Designing a minibinder against a Prevotellaceae lipocalin-like protein

A phenylalanine at the very end of the chain marks one edge of this site on a lipocalin-like domain-containing protein from Prevotellaceae. From there the surface runs across several strands, where aromatic and small side chains lie among charged ones. The binder has 63 residues in three helices, and the second and third face the target. All structures and binding effects described here come from computation, and none has been measured in a laboratory.

Target sequence: MTSALMFSSCTLESSDNGDLDGFWHLESVDTLATGKTEDFSQRYVFWGVEHKLIAVKETDTNREKFYFRFEQTGDSLKITQVYKNHWHQDQGEEGGDIPVDELSDDLQHYGINALPEGFKKEALSGSKMILKSKTVRLKFKKF

Starting binder: MSFEFSLKKIKKAIKKLKKKAKKKGEASESEFISLLIKIAKNLAKKGNYEKTAIVLLFALDLL

A model of the two together, with the target as the first chain:
Amino acid sequence: MTSALMFSSCTLESSDNGDLDGFWHLESVDTLATGKTEDFSQRYVFWGVEHKLIAVKETDTNREKFYFRFEQTGDSLKITQVYKNHWHQDQGEEGGDIPVDELSDDLQHYGINALPEGFKKEALSGSKMILKSKTVRLKFKKF
Amino acid sequence: MSFEFSLKKIKKAIKKLKKKAKKKGEASESEFISLLIKIAKNLAKKGNYEKTAIVLLFALDLL
């Protein structure tokens, strides 16, 4: 059914990642050690999932953007590699893909607290996603 | 953050996106940008202009 292609998957396949594909708004972050919840609903932090990459950024801020490579099972999502740039984007001091091997405030702001990082998919549907690592629980809504 | 502020952000985002897309061509993050443009167009068709602006601003941040 060719008329059903509504996103960048103008290929013969509709989606590579099932319900994980899409543009996710980060709504809240629970810090497991303290039980505190930070409300992100008024921020514009997004995880965009397409093909083999997750792009993360807080829109309209000076926070750094990152790209994640990942592996997915039925109940888990593993962030296997993190990059500051995607190839061919920046010709300045840090042109090309730059692997990230150290945590930073901006990575932790996006919910990454280990490299590599692992999440249990506590919920995943076409509208809702809850990811739990050893340190945080991230709650998303589809944008 | 008023309605007027959101409209200015939409206009600014569209202008910047057109400029950067013309300069960059398809060799960059074209797959994500194409997806985000499709999402923005669908949101605009439904009258969700605030979300349209946010998606376009995210696309600009990737470029």
């Amino acid at each position: 059914m060719t008329s059903a292609l509504m996103f960048s998957s103008c290929t013969l396949e509709s989606s590579d990642n099932g319900d994980l594909d899409g543009f996710w708004h980060l709504e809240s972050v629970d810090t497991l050690a303290t039980g505190k919840t930070e409300d992100f609903s008024q921020r514009y932090v997004f995880w965009g999932v397409e093909h083999k990459l997750i792009a993360v950024k807080e829109t309209d801020t000076n926070r750094e953007k990152f790209y994640f490579r990942f592996e997915q099972t039925g109940d888990s999502l593993k962030i296997t590699q993190v990059y500051k740039n995607h190839w061919h984007q920046d010709q300045g001091e840090e042109g090309g893909d730059i692997p990230v091997d150290e945590l930073s405030d901006d990575l932790q702001h996006y919910g990454i607290n280990a490299l590599p990082e692992g999440f249990k998919k506590e919920a995943l549907s076409g509208s809702k996603m809850i990811l739990k690592s050893k340190t945080v629980r991230l709650k998303f809504k589809k944008f | 953050m008023s309605f007027e502020f959101s409209l200015k952000k939409i206009k600014k985002a569209i202008k910047k996106l057109k400029k950067k897309a013309k300069k960059k061509g398809e060799a960059s993050e074209s797959e994500f940008i194409s997806l985000l443009i499709k999402i923005a167009k669908n949101l605009a068709k439904k009258g969700n202009y605030e979300k349209t602006a946010i998606v376009l601003l995210f696309a600009l941040d990737l470029l």

Each candidate is built on the running best and compared with it, and every replacement is in the binder.

1. The first candidate carries A27→G/S28→E/E31→R/N42→R. A27 and S28 only graze the target's W87 and Q89, respectively, while E31 and N42 have no lasting contact. Predicted affinity increases, making this the running best. E28 now lies on the target's L53 and forms a salt bridge with its R69, and R31 pairs with the target's E50 and rests on its H51. Matching these opposite charges probably helps, though no replacement is tested alone.

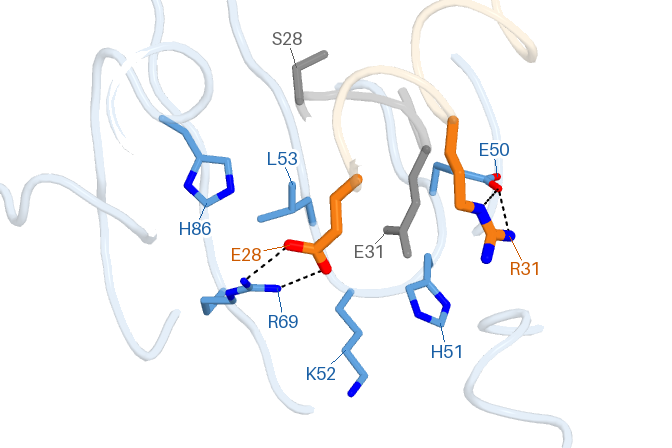
S28→E/E31→R near the target's E50, H51, L53 and R69, with the old binder laid onto the new pose, old side chains in gray, new ones in orange and target residues in blue. Only one of the repeated predictions is pictured each time, with dashes for its possible hydrogen bonds; the text follows the consensus of the predictions, so the two can differ.

2. K51→L changes a helix 3 lysine that lies against the target's terminal F143. This is predicted to weaken binding. Leucine still touches F143, so the contacts offer no explanation. Perhaps lysine's charge suits the chain's terminal carboxylate.

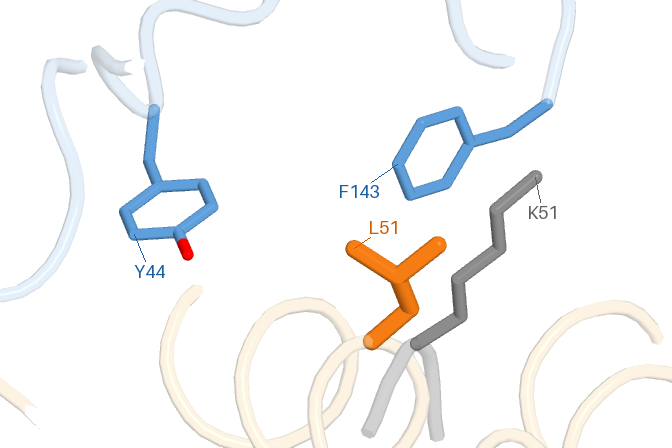
K51→L beside the target's Y44 and F143.

3. In F3→I/E28→R/S30→L/L62→M, F3 and S30 are off the interface, E28 pairs with the target's R69, and L62 sits on the target's A55 and Y67. Predicted affinity is essentially unchanged, and the running best stays. R28 finds another partner in the target's D97, while M62 keeps leucine's contacts and adds packing on the target's K57 and K65. One salt bridge may simply stand in for another.

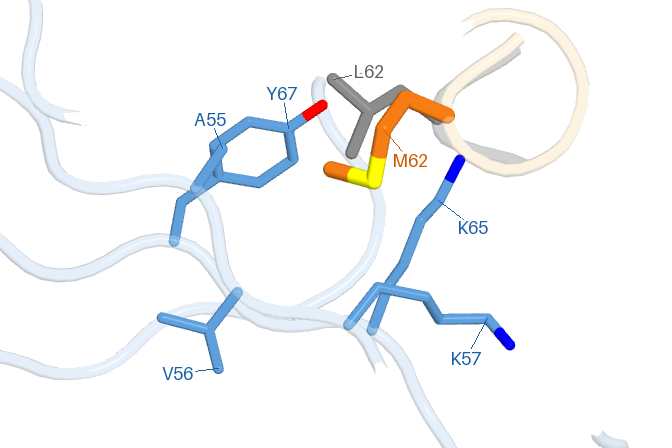
L62→M among the target's A55, K57, K65 and Y67.

4. E29→D shortens an acid that hydrogen-bonds to the target's H86 and leans on its H86 and W87. Predicted binding holds level, so the replacement is not kept. Aspartate stays against W87 and bonds to the target's Y67 instead, apparently an even trade.

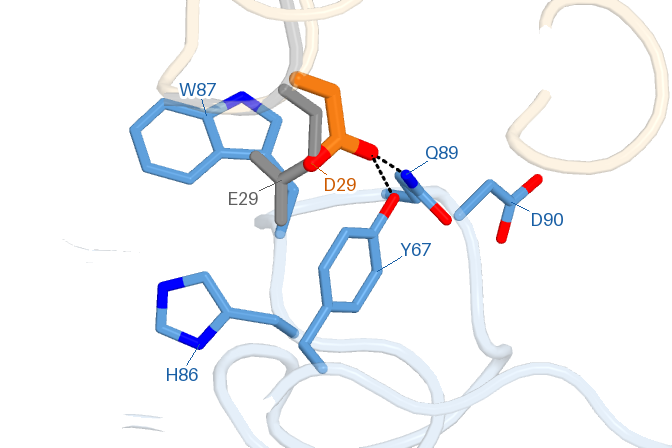
E29→D with the target's Y67, H86 and W87.

5. Next comes F3→W/K24→T/G25→I/F58→E. F3 and G25 make no stable contact, K24 brushes the target's W87 and H88, and F58 lies across the target's F23, F46, A55 and K57. Predicted affinity decreases sharply. E58 hydrogen-bonds to the target's T59 but no longer reaches F46 or A55. Putting a charge on this largely nonpolar patch is the likeliest cost, although the other replacements could contribute.

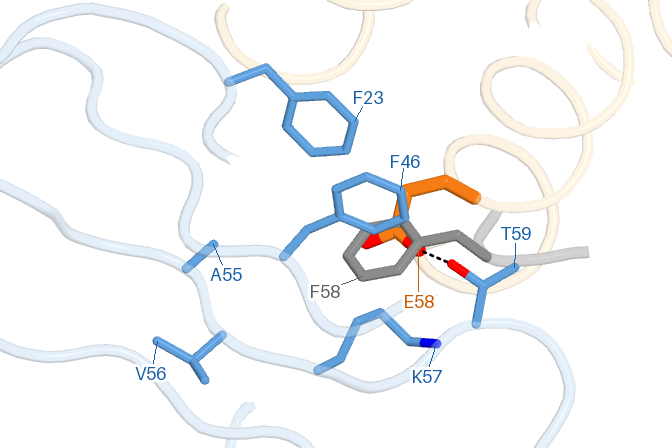
F58→E over the target's F23, F46, A55, K57 and T59.

6. K24→R/E28→D/F58→L/L62→M alters the lysine near the target's W87, the acid paired with its R69, and the helix 3 residues covering its F23, F46, A55 and Y67. The combination is predicted to diminish binding greatly, and no reliable bound arrangement emerges. Since M62 was tolerated in candidate 3, suspicion falls on the others, including the loss of the F58 ring.

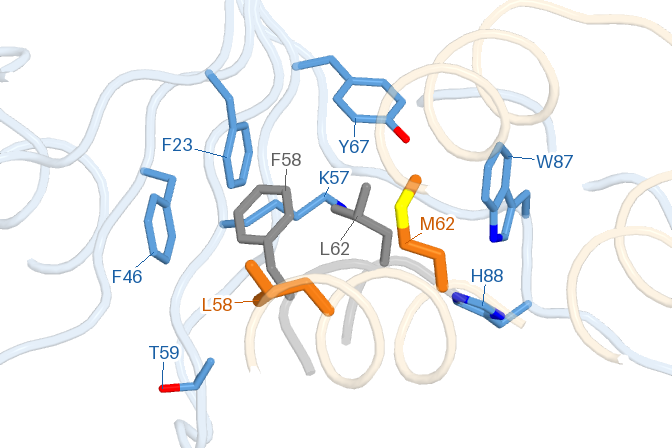
F58→L/L62→M with the target's F23, F46, K57 and Y67.

7. E28→D/L35→A/V55→A/D61→T trims residues along both helices. On the target, E28 pairs with R69, L35 lies on E50, V55 touches F23 and F143, and D61 forms a salt bridge with K57. The candidate is predicted to weaken binding. D28 keeps its salt bridge, but T61 cannot, and both alanines scarcely reach their neighbours. Thinner packing against the target's aromatic rings is one plausible cause.

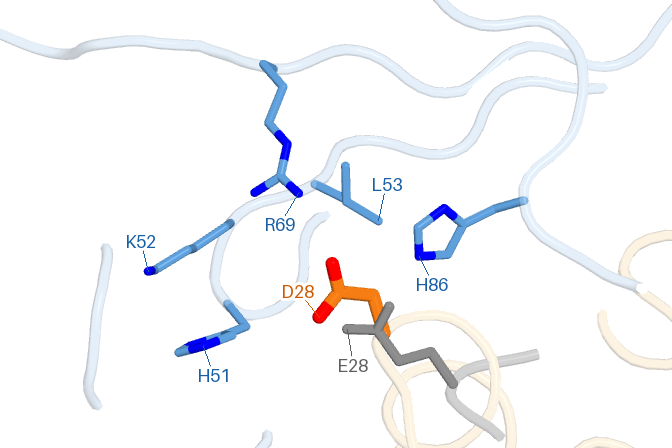
E28→D near the target's L53 and R69.

8. In K24→R/I33→V/L36→H/D61→N, K24 skims the target's W87 and H88, I33 has no partner, L36 rests on the target's F23, and D61 pairs with the target's K57. Predicted affinity decreases steeply, and the binder's placement becomes uncertain. A polar histidine may suit F23 poorly, but R24 also appeared in candidate 6, and the causes cannot be separated.

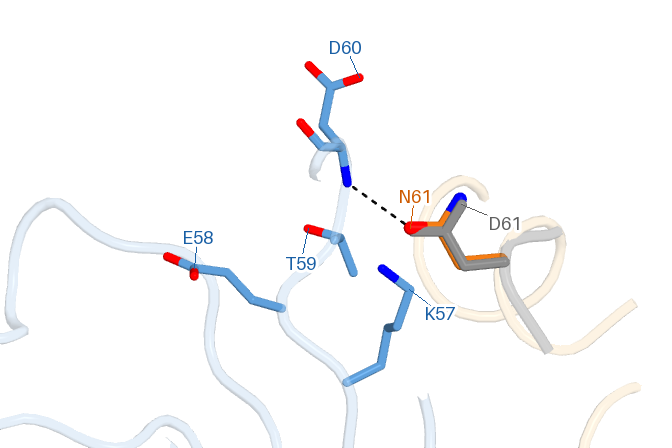
D61→N near the target's K57, T59 and D60.

9. S30→D changes a helix 2 serine with no persistent target contact. Predicted affinity stays about the same, as does the running best. The aspartate finds no partner either, which probably explains the indifference.

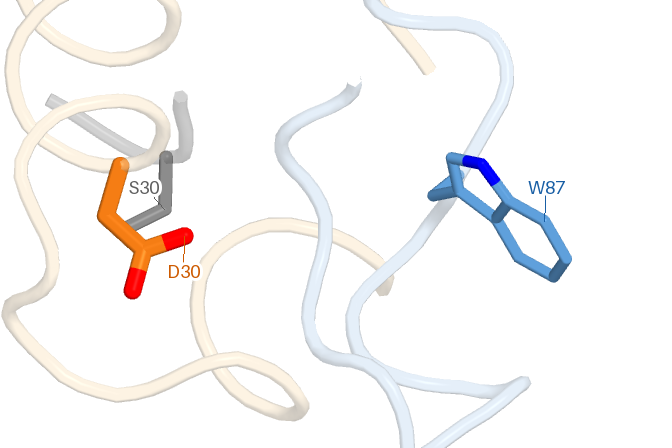
S30→D with the target's W87.

10. F32→L replaces a ring that spreads over the target's G48, V49, E50, L53 and A55. This is predicted to boost binding, and it becomes the running best. Leucine touches less, keeping G48 and E50, while the binder's L62 gains a backbone hydrogen bond to the target's Y67. A smaller hydrophobic side chain may let the helices settle more comfortably onto the strands.

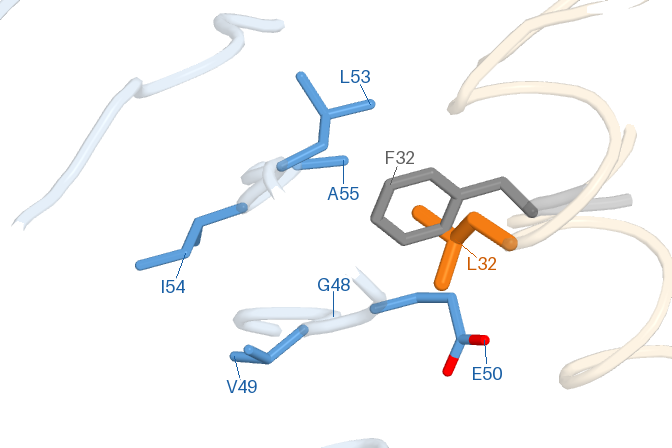
F32→L against the target's G48, V49, E50, L53 and A55.

11. E29→Q/L32→R/F58→T/D61→Y follows. On the target, E29 touches Y67, L32 covers G48 and E50, F58 occupies the patch around F23 and F46, and D61 pairs with K57. Predicted binding weakens drastically, with no dependable model of the complex. Making positions 32 and 58 polar together probably removes much of the hydrophobic footing.

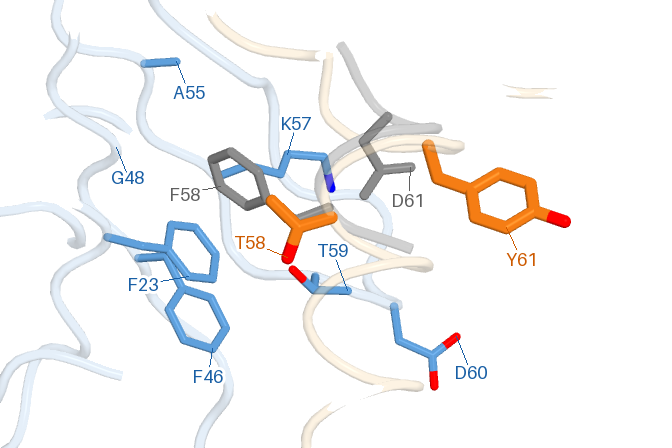
D61→Y/F58→T laid onto the earlier design's pose, near the target's F23, F46, K57 and D60.

12. In M1→P/L35→A/A53→V/L57→E, M1 and A53 are off the interface, L35 now touches the target's G22, and L57 lies on the target's T59. The set is predicted to strengthen binding and becomes the running best. A35 sits against the target's E50, and the binder's F58 and L62 pick up the target's T59 and A55. Yet E57 approaches the like-charged target D60, and the binder's R42 and L43 let go of the target's F143. The contacts do not clearly account for the gain, and A35 was also part of candidate 7.

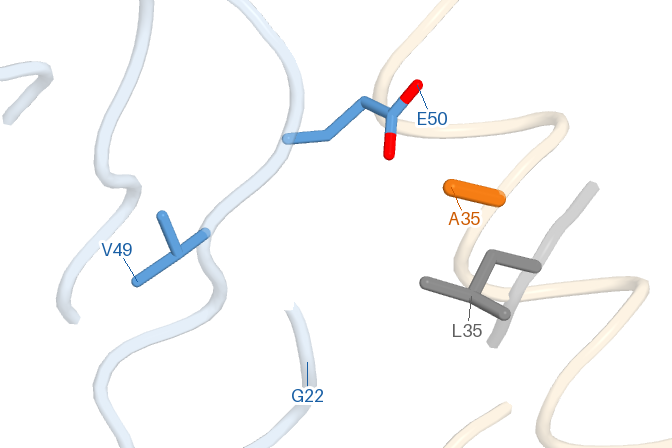
L35→A beside the target's G22, V49 and E50.

13. E26→S/E29→N/S34→A/K51→Y comes next. E26 grazes the target's Q89, E29 lies on its Y67 and W87 near the acidic D97, S34 is free, and K51 meets the target's F143. Predicted affinity decreases. The binder shifts: Y51 adds the target's F46, but N29 makes only glancing contact, E28 leaves the target's K52 and L53, and I54 leaves F143. As in candidate 2, giving up the lysine may be part of the cost.

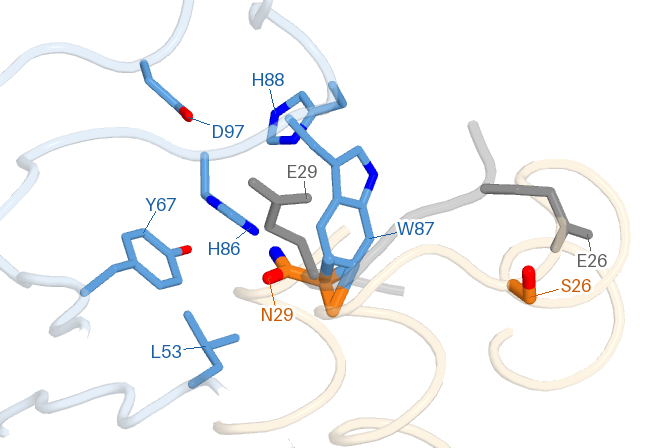
E29→N/E26→S near the target's Y67, H86, W87 and D97.

14. With A21→S/E26→P/E28→K/E57→D, A21 has no partner, E26 brushes the target's Q89, E28 pairs with its R69, and E57 sits near its D60. These replacements are predicted to diminish binding. K28 pairs with the target's D97, the binder moves, and E29 loses the target's Y67 and W87, while D57 remains close to D60. Arginine made the same switch without net cost in candidate 3, so the displacement or the proline may matter more than the charge.

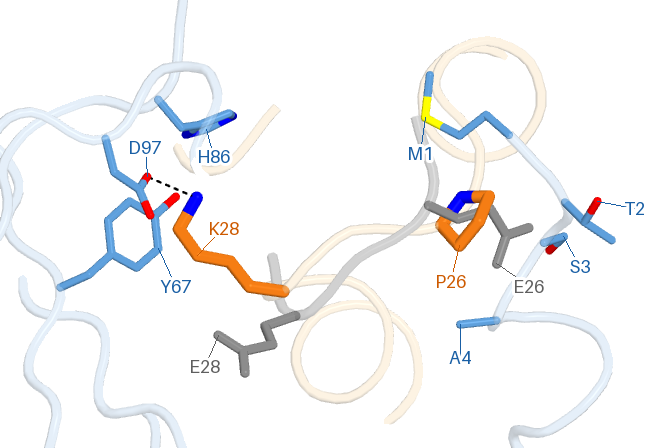
E28→K/E26→P with the target's Y67, H86 and D97.

15. K51→Y/I54→L/F58→H/L62→M reworks helix 3. On the target, K51 touches F143, I54 nestles among Y44, F46 and F143, F58 stretches from F23 and F46 to T59, and L62 meets A55. Predicted affinity decreases greatly. The binder shifts, and although Y51, L54 and M62 keep their predecessors' partners, H58 retains only the target's F23 and K57. A smaller, more polar ring seems a poor cover for this patch, though it is not isolated here.

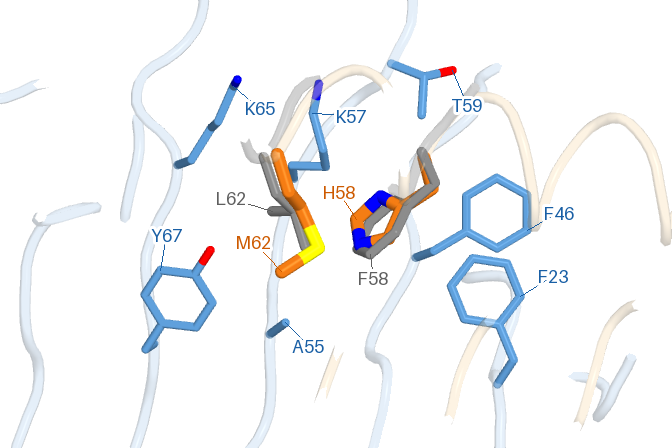
F58→H/L62→M over the target's F23, F46, A55, K57 and Y67.

16. In E28→I/R31→A/A35→L/I54→V, E28 and R31 pair with the target's R69 and E50, A35 also touches E50, and I54 lies among the target's Y44, F46 and F143. The candidate is predicted to weaken binding severely. Both salt bridges vanish, whereas V54 keeps its neighbours and L35 adds the target's G22. Losing the charge pairs is the most evident explanation, consistent with candidate 1.

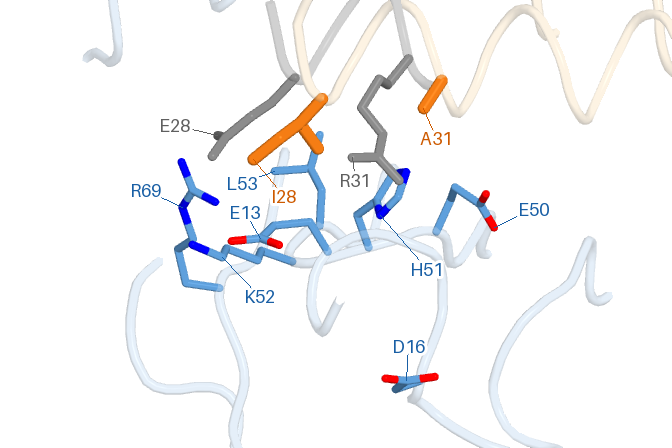
E28→I/R31→A near the target's E50, H51, L53 and R69.

17. S6→T/K9→N/S30→A/D61→S changes residues that are off the interface, apart from D61, which lies on the target's K57 and forms a backbone hydrogen bond with its K65. Predicted affinity hardly moves, and the running best stands. S61 keeps the K57 packing but loses the hydrogen bond, and A30 brushes the target's W87. D61 has no steady salt bridge in this running best, so its charge may be dispensable.

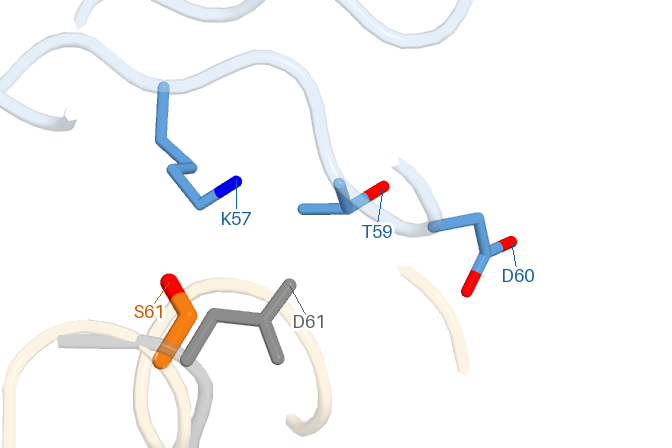
D61→S beside the target's K57, T59 and D60.

The best design overall is candidate 12, which also carries the replacements from candidates 1 and 10. Its interface is modelled with confidence, and it is predicted to bind far more strongly than the starting binder.

Final binder: PSFEFSLKKIKKAIKKLKKKAKKKGEGEESRLISALIKIAKRLAKKGNYEKTVIVLEFALDLL

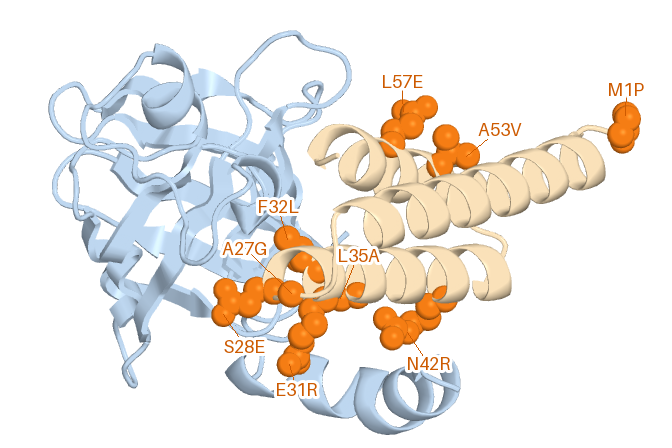
The final complex, with the target in pale blue, the binder in pale orange and side chains that differ from the start as orange spheres.

The predictions favor a hydrophobic centre flanked by matched charges. On helix 3, they favor phenylalanine at binder position 58, over the target's F23, F46 and A55. Every candidate replacing it suffers a large predicted loss, though always alongside other changes. The binder's L36, I54 and V55 extend that nonpolar cover across the target's F23, Y44, F46 and F143, and lysine is preferred to leucine at binder position 51.

On helix 2, the predictions favor leucine over phenylalanine at position 32, arginine at 31 for the target's E50, and glutamate at 28 for the target's R69, although arginine at 28 can pair with the target's D97 instead. Binder positions 30 and 61 look permissive, 29 accepts either acid, and 62 tolerates methionine. The changes to avoid, on these predictions, are polar or smaller side chains over the target's aromatic patch and the removal of both helix 2 salt bridges together.